# Nanobody vs. a Listeriaceae minor capsid protein: mutation-by-mutation walkthrough

Target, minor capsid protein (possibly one domain of it): MSLRESFFDAIDAHLNASITMFSELRLSDLDIENQDIIFRFTPSPPGQRYFDRSRLKDFSFQIIVQHESRLTAMNTIEDITESLELSNGELVPDDGSFSLVGCEIYTEPTEIGKTDKNLFMWSAMFQAELSKN

Starting nanobody (VHH): EVQLVESGGGLVQAGGFLRLSCELRGSLSSDSGVAWFRQAPGKEREFVAGMEGITVYAEFVKGRFTISRDNAKSTVYLQMSSLKPEDTAIYFCARTEKGENPFFAPFIKYWGRGTQVTVSS

Predicted starting complex, target first:
């Protein structure tokens, strides 16, 4: 199991344990048809570290919520965002593959607009640092 | 060097229409993200419309604009109708690689120079 997959699984497990969501979190590209909650890895911002610590990894990721109800989309992404402000050790993978250094909001929850299917789309972005075990 | 070139802007009366075009260097695959943003004087650049697997429009568009793409011609379009004075802005074309986010300006590396749209009352 890759480190990225272990991280996603840990996030998924954490969210399911801490909040109620209208659908499961999907590690996927965007889907135009359905109400959905999507996790996507995103590129790290420019200014990458110049020292190489092979055990320290930075993951940037985005949560996207699509829903026919604006209020449901907003409340869902706000609940997710609040749940993912995580400090050292607060995210524990089942396979023990990493230790969380921290996870913080990079971009606050924001309504992007509406899809072709009249679903409201909201997004928030996060930056996490892990220590690979 | 310059990878995106917008055209089709101009002066138009309220209620009118314009079609903006954006030519991209290189091939444009269906997996690439494309978007239009706009910036009015004194304001931040704001999202107008974008495509990556799905098509998304900002709420202020309200069905008046249509984004489309012709991958064979490496060209992106914004068909604008029912134009209002509030639509006056410089319109920027943007592209992303697969997995990058075309809906948020901070994640966009490739911008055009912009084309001015002016809507008079």
């Amino acid at each position: 199991m890759s480190l990225r997959e272990s991280f996603f699984d840990a996030i998924d497990a954490h969210l399911n344990a801490s909040i109620t969501m209208f659908s499961e979190l999907r590690l996927s590209d965007l889907d135009i048809e359905n109400q959905d909650i999507i996790f996507r890895f995103t590129p790290s911002p420019p200014g990458q570290r110049y020292f190489d610590r092979s055990r320290l990894k930075d993951f940037s990721f985005q949560i996207i919520v699509q829903h026919e109800s604006r209020l449901t989309a907003m409340n869902t992404i706000e609940d997710i965002t609040e749940s993912l402000e995580l400090s050292n050790g607060e995210l524990v993978p089942d396979d023990g593959s990493f230790s969380l250094v921290g996870c913080e909001i990079y971009t606050e929850p924001t309504e992007i607009g509406k899809t072709d299917k009249n679903l409201f789309m909201w997004s928030a972005m996060f930056q996490a640092e892990l220590s690979k075990n | 060097e310059v990878q995106l070139v917008e055209s089709g802007g101009g002066l138009v009366q309220a209620g009118g229409f314009l079609r903006l075009s954006c030519e991209l260097r290189g091939s444009l695959s269906s997996d690439s993200g494309v978007a239009w943003f706009r910036q009015a004087p004194g304001k931040e650049r704001e999202f107008v419309a974008g495509m990556e697997g799905i098509t998304v429009y900002a709420e202020f568009v309200k069905g008046r604009f249509t984004i489309s793409r012709d991958n064979a011609k490496s060209t992106v379009y914004l068909q604008m109708s029912s134009l209002k004075p509030e639509d006056t802005a410089i319109y920027f074309c943007a592209r992303t690689e697969k997995g990058e986010n075309p809906f948020f300006a901070p994640f966009i590396k490739y911008w055009g120079r912009g084309t001015q749209v002016t809507v008079s009352s």

The site is mostly strand surface with some loop. It mixes greasy residues (Phe41, Ile112, Met121, Met125) with charged ones (Arg40, Arg70, Lys114, Asp116), and Leu30, Asp31, Ile32 and Glu33 form a loop at one side. The starting binder covers it with CDR2 and CDR3. Glu52 and Glu59 form salt bridges with the target's Arg40 and Arg70, the backbones of Thr55 and Tyr57 hydrogen-bond to the backbones of Asp116 and Lys114, and several CDR3 phenylalanines cover the greasy part.

All structures and binding effects here are computational predictions; nothing was measured. Binder numbers simply count along the chain, not by an antibody scheme. Each variant is built on the baseline, meaning the best design so far.

## 1. T55S

Here's what T55S does to this binder: it raises predicted affinity, by a large margin, so Ser55 enters the baseline. Position 55 is in CDR2, beside the target's Asp116. Threonine's side chain rests against Asp116, while its backbone hydrogen-bonds to the Asp116 backbone. Serine lacks the extra methyl, so the side-chain contact goes and the backbone bond stays. The contacts don't explain why losing one should help so much.

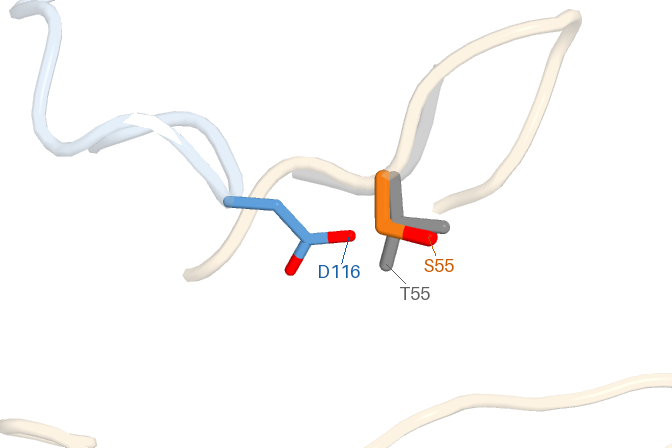
Close-up of T55S beside the target's Asp116, with the old side chain in gray, the new one in orange and the target in blue. These views use one predicted model apiece and draw its polar contacts as dashes; only those that persist from model to model count as bonds in the text.

## 2. N101T and K109R

With N101T and K109R applied together, binding to the target is presumably enhanced, and both join the baseline. Both positions are in CDR3. Asn101 has only faint contact with the target's Arg40, Gln62 and Met125; Thr101 settles against Met125. Residue 109 has no steady target contact as lysine or as arginine, and its positive charge is kept. Threonine's methyl probably suits Met125 better than asparagine's polar amide does, but the pair was tested together, so the credit can't be assigned.

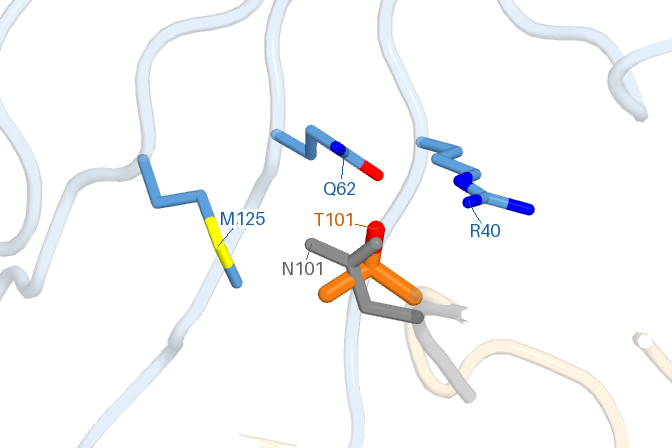
Close-up of N101T near the target's Arg40, Gln62 and Met125.

## 3. S55T and E59H

Flag on S55T with E59H: possible affinity loss, and a large one by prediction. The baseline keeps Ser55 and Glu59. Both positions are in CDR2. Thr55 regains its side-chain contact with Asp116 and keeps the backbone bond. At 59, the glutamate's salt bridge with the target's Arg70 disappears, and histidine has only weak contact with Arg70 and Gly113. Losing a negative charge opposite an arginine is a likely reason, though this variant alone can't separate the two mutations.

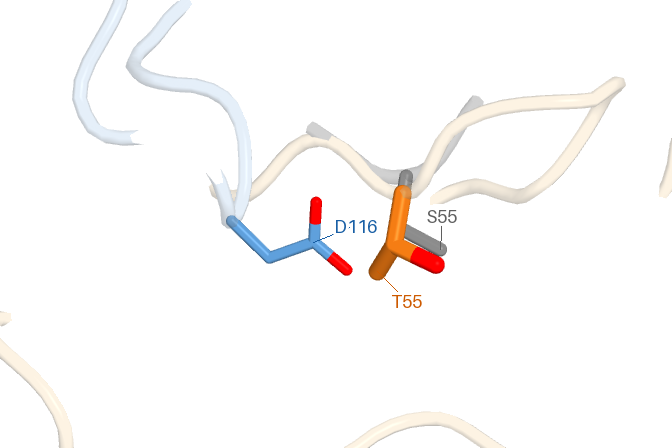
Close-up of S55T beside the target's Asp116.

## 4. S55D

The outcome of S55D is a predicted loss of binding to the target, so Ser55 stays. The CDR2 backbone still bonds to the Asp116 backbone, and the new side chain does touch Asp116. But that places an acid beside an acid, and repulsion between like charges probably costs more than the contact returns. Nearby, Glu52 also loses its contact with the target's Leu30.

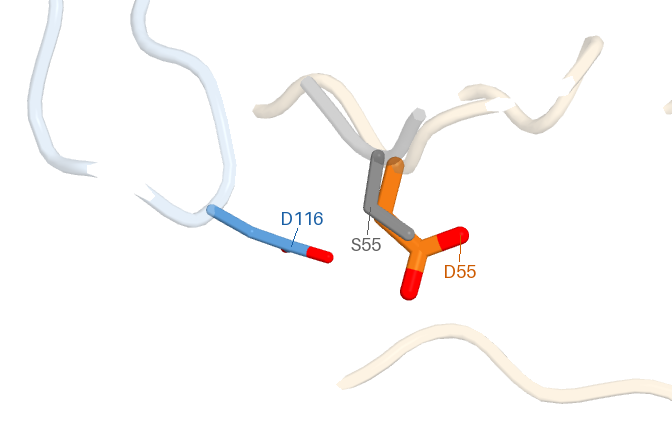
Close-up of S55D beside the target's Asp116.

## 5. V34M and S55T

Here's what V34M plus S55T does to this binder: it leaves predicted affinity about unchanged, and the baseline stands. Residue 34, in CDR1, has no steady target contact as valine or as methionine. Thr55, in CDR2, again rests against Asp116 with its backbone bond intact. The extra contact brings no visible benefit in this pairing, and the contacts don't say whether V34M is offsetting something.

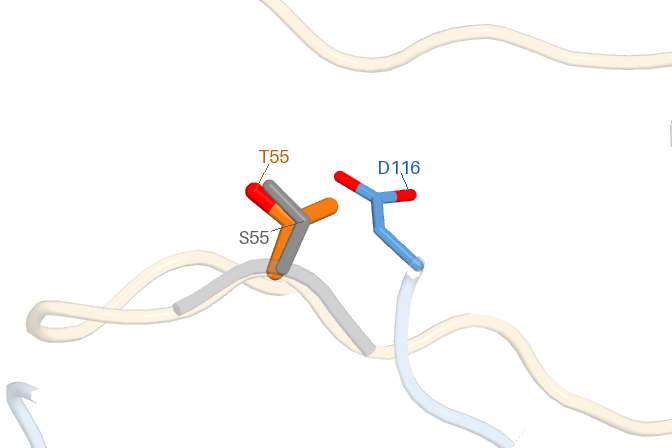
Close-up of S55T, from the variant that also carries V34M, beside the target's Asp116.

## 6. G99S

With G99S applied, binding to the target is presumably maintained, and Gly99 stays in the baseline. This CDR3 position lies close to the target's Arg40, Phe41, Thr42 and Pro43, with only light contact. Serine touches the same four residues just as lightly. It is a small side chain, so it probably fits without adding much. Elsewhere, Ile54 loses its contact with Asp31.

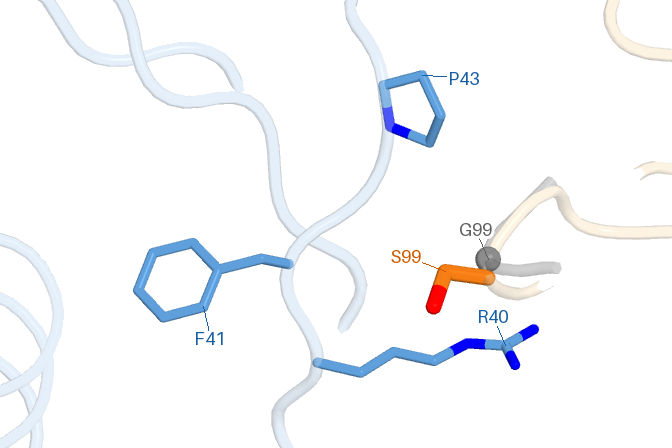
Close-up of G99S near the target's Arg40, Phe41 and Pro43.

## 7. S55T

Flag on S55T, this time by itself: possible affinity gain, so Thr55 returns to the baseline. In CDR2, the backbone bond to Asp116 persists and the threonine side chain touches Asp116 again. Other contacts appear too: Ile54 reaches Glu33, Thr101 hydrogen-bonds to Gln62, and Phe107 meets Pro45, while Glu52 loses Leu30. This is the reverse of the first mutation, now predicted to help in a binder with Thr101 and Arg109. The preference at 55 therefore seems to depend on its surroundings.

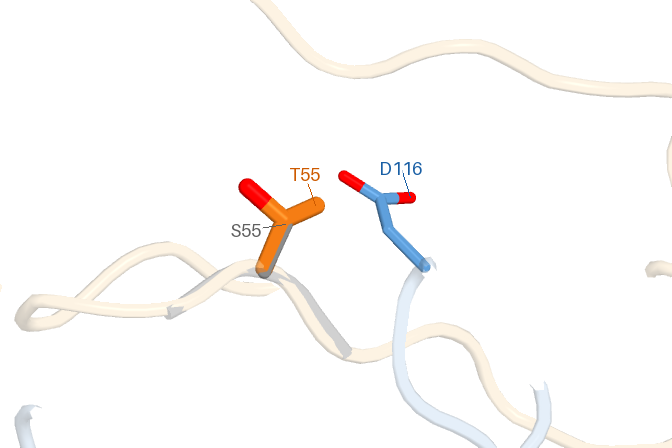
Close-up of S55T, tested alone, beside the target's Asp116.

## 8. G99V and R109V

The outcome of G99V with R109V is a large predicted loss of binding to the target. Gly99 and Arg109 stay. Both are in CDR3: Gly99 lies lightly against Phe41, Thr42 and Pro43, and Arg109 comes near Pro46. The variant gives no reliable predicted placement on the target, so there are no new contacts to read. Valine's bulk at 99 may be hard to fit, but the loss of arginine's charge at 109 could matter as well.

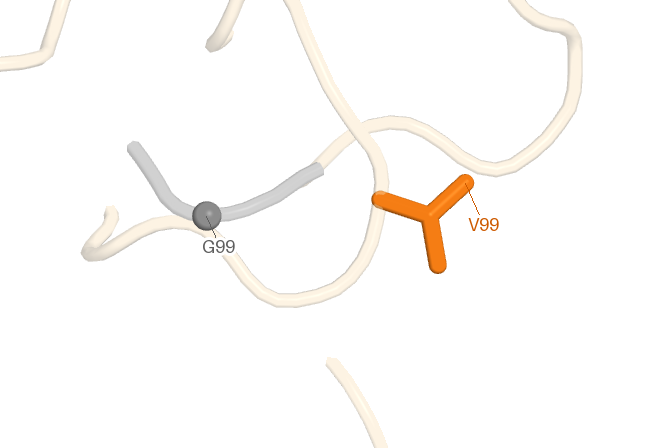
Close-up of G99V, laid onto the earlier design's pose, with no target residue close enough to be drawn.

## 9. Y57F

Here's what Y57F does to this binder: it lowers predicted affinity, so Tyr57 stays. This CDR2 residue pairs with the target through its backbone, which hydrogen-bonds to the Lys114 backbone, and phenylalanine keeps that bond. The mutation removes only the side chain's hydroxyl. No listed contact changes, so the interface doesn't explain the drop.

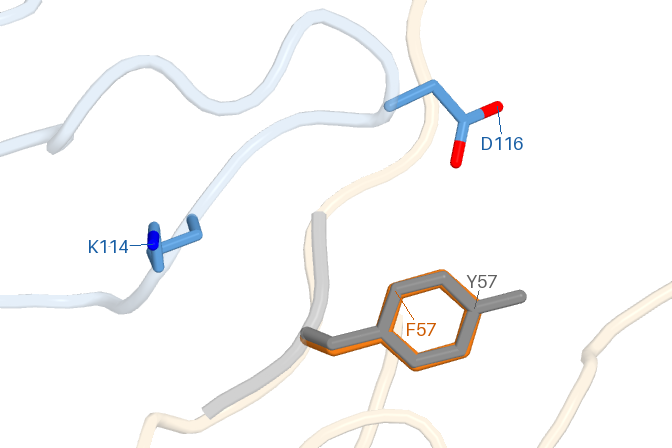
Close-up of Y57F near the target's Lys114 and Asp116.

## 10. E100D

With E100D applied, binding to the target is presumably reduced, and strongly. Glu100 stays. Both acids touch the target's Pro43 from CDR3, and the charge is the same. Aspartate is shorter, though, and that may shift the loop: Thr101 loses its hydrogen bond to Gln62, and Phe107 loses Pro45.

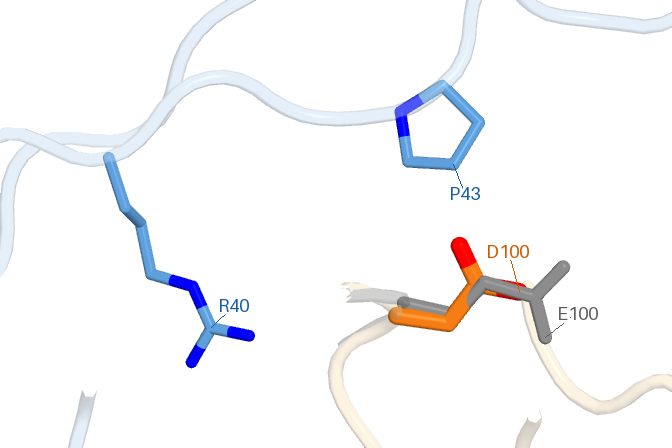
Close-up of E100D near the target's Arg40 and Pro43.

## 11. G99M and F104N

Flag on G99M with F104N: possible affinity loss, again a large one by prediction. The baseline is unchanged. Both positions are in CDR3. Met99 does gain contact with the target's Phe41. Phe104, however, covers Thr107, Thr110, Ile112, Ser123 and Met125, and asparagine keeps only faint contact with part of that patch. Thr101 also loses both Gln62 and Met125. Swapping a large aromatic ring for a small polar group is a plausible cause, but Met99 can't be cleared.

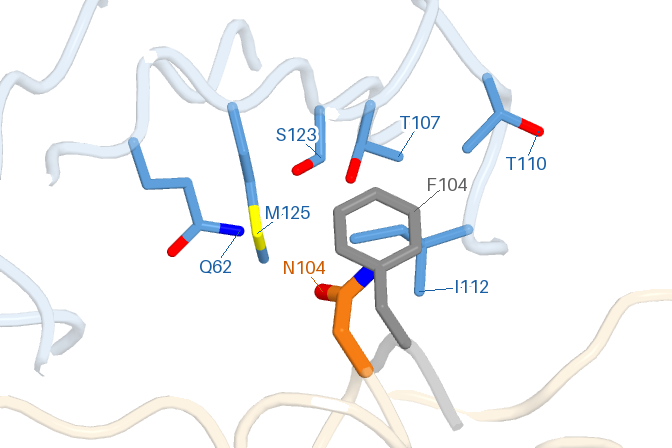
Close-up of F104N near the target's Gln62, Thr107, Thr110, Ile112, Ser123 and Met125.

## 12. I54H and E59Q

The outcome of I54H with E59Q is a large predicted loss of binding to the target, so the baseline keeps both CDR2 residues. Ile54 sits among the target's Leu30, Asp31, Ile32, Glu33 and Met121, while Glu59 forms the salt bridge with Arg70. The variant has no dependable predicted pose. Histidine is more polar than isoleucine, and glutamine has no charge to offer Arg70; either change could contribute.

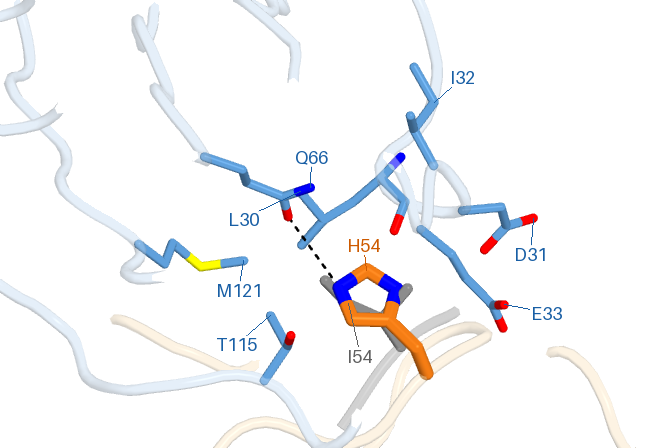
Close-up of I54H near the target's Leu30, Asp31, Ile32, Glu33, Gln66, Thr115 and Met121.

## 13. T101S and P102G

Here's what T101S plus P102G does to this binder: it lowers predicted affinity by a wide margin. Thr101 and Pro102 stay. In CDR3, Thr101 hydrogen-bonds to the target's Gln62 and rests against Met125, while Pro102 just reaches Arg40. The model can't place the variant with confidence. Glycine is much more flexible than proline, which may loosen the loop, though the loss of threonine's methyl may count too.

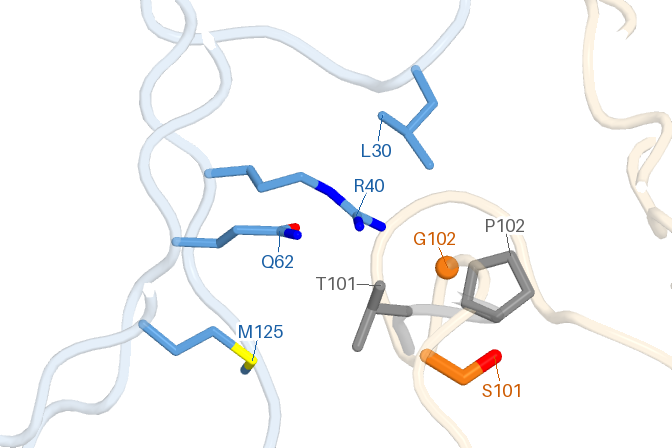
Close-up of T101S and P102G near the target's Leu30, Arg40, Gln62 and Met125.

## 14. A58L and F104H

With A58L and F104H applied, binding to the target is presumably enhanced, and both enter the baseline. Residue 58, in CDR2, touches Ile112 and Gly113 only lightly, before and after. In CDR3, His104 keeps Thr107, Thr110, Ser123 and Met125, gives up Ile112, and gains a hydrogen bond to Ser123. Framework residue Lys62 newly reaches Lys114, Asp116 and Asn118, while Ile54 loses Met121 and Thr55 loses its side-chain contact with Asp116. An aromatic ring that can also hydrogen-bond plausibly suits this mixed patch, but the two mutations weren't separated.

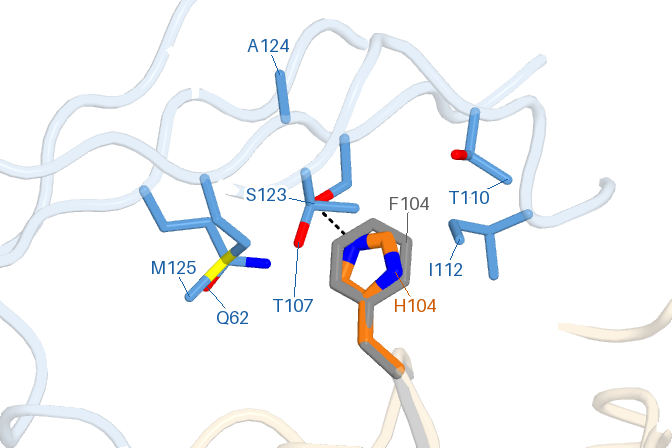
Close-up of F104H near the target's Gln62, Thr107, Thr110, Ile112, Ser123, Ala124 and Met125.

## 15. I54E and K98Y

Flag on I54E with K98Y: possible affinity loss, predicted to be large. Ile54 and Lys98 stay. Ile54, in CDR2, lies against Leu30, Asp31, Ile32 and Glu33, whereas Lys98, in CDR3, has no steady target contact. The variant's pose is not reliable. Glutamate would bring a negative charge near the target's Asp31 and Glu33, a likely problem, but K98Y's share is unknown.

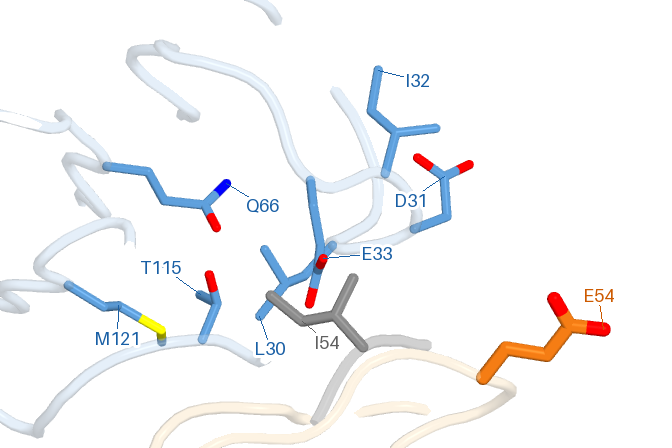
Close-up of I54E, laid onto the earlier design's pose, near the target's Leu30, Asp31, Ile32, Glu33, Gln66, Thr115 and Met121.

## 16. T55N and F103W

The outcome of T55N with F103W is a large predicted loss of binding to the target, so neither is kept. Asn55, in CDR2, still hydrogen-bonds to Asp116, but the backbone-to-backbone bond is gone. In CDR3, Phe103 touches Leu30, Ile112 and Met121, and tryptophan keeps only Ile112. The larger ring may fit this spot poorly. Contacts made by Ile54, Lys62 and Thr101 are also lost, and the two mutations can't be told apart.

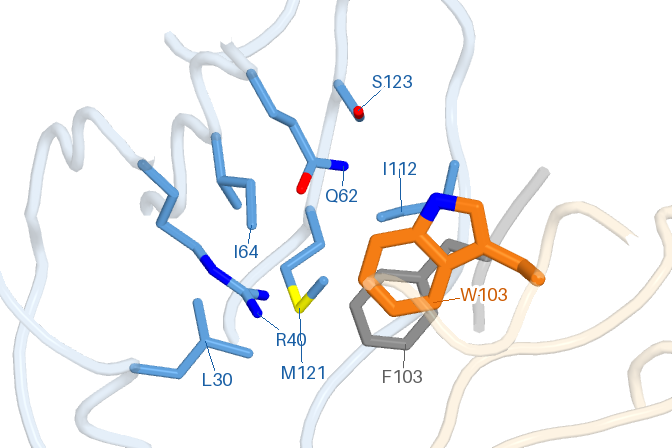
Close-up of F103W near the target's Leu30, Arg40, Gln62, Ile64, Ile112, Met121 and Ser123.

## The final design and what this target wants

The best design is the baseline from variant 14. It differs from the start by A58L, N101T, F104H and K109R, with position 55 back to threonine, and is predicted to bind far better than the start.

Final nanobody: EVQLVESGGGLVQAGGFLRLSCELRGSLSSDSGVAWFRQAPGKEREFVAGMEGITVYLEFVKGRFTISRDNAKSTVYLQMSSLKPEDTAIYFCARTEKGETPFHAPFIRYWGRGTQVTVSS

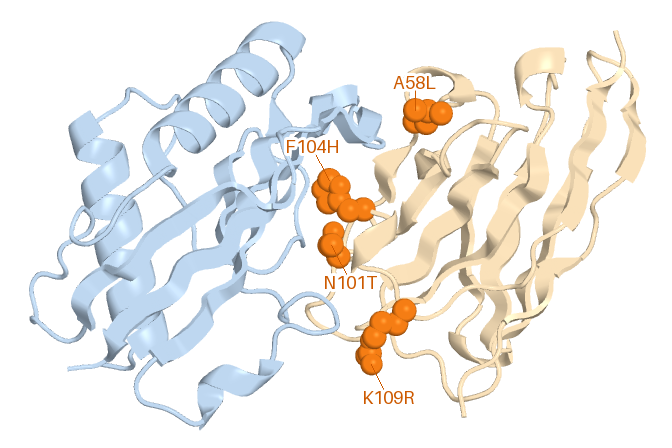
The whole final complex, with the target in pale blue, the binder in pale orange, and the side chains that differ from the start as orange spheres.

The predictions favor a CDR2 with glutamates at 52 and 59 facing Arg40 and Arg70. Both replacements at 59 came with large losses, though always beside another mutation. They also favor a greasy residue at 54; histidine and glutamate there fared badly, again in pairs. Position 55 should stay small and uncharged: serine and threonine trade places depending on context, and aspartate next to Asp116 is best avoided. Tyr57 is worth keeping, even though its contacts don't show why.

In CDR3, the predictions favor glutamate at 100 rather than the shorter aspartate, threonine at 101 near Gln62 and Met125, and phenylalanine at 103. Position 104 seems to want an aromatic ring, with histidine promising and asparagine doubtful. Gly99 tolerates serine, but bulkier side chains are a risk. Before relying on any of the paired results, test those mutations one at a time.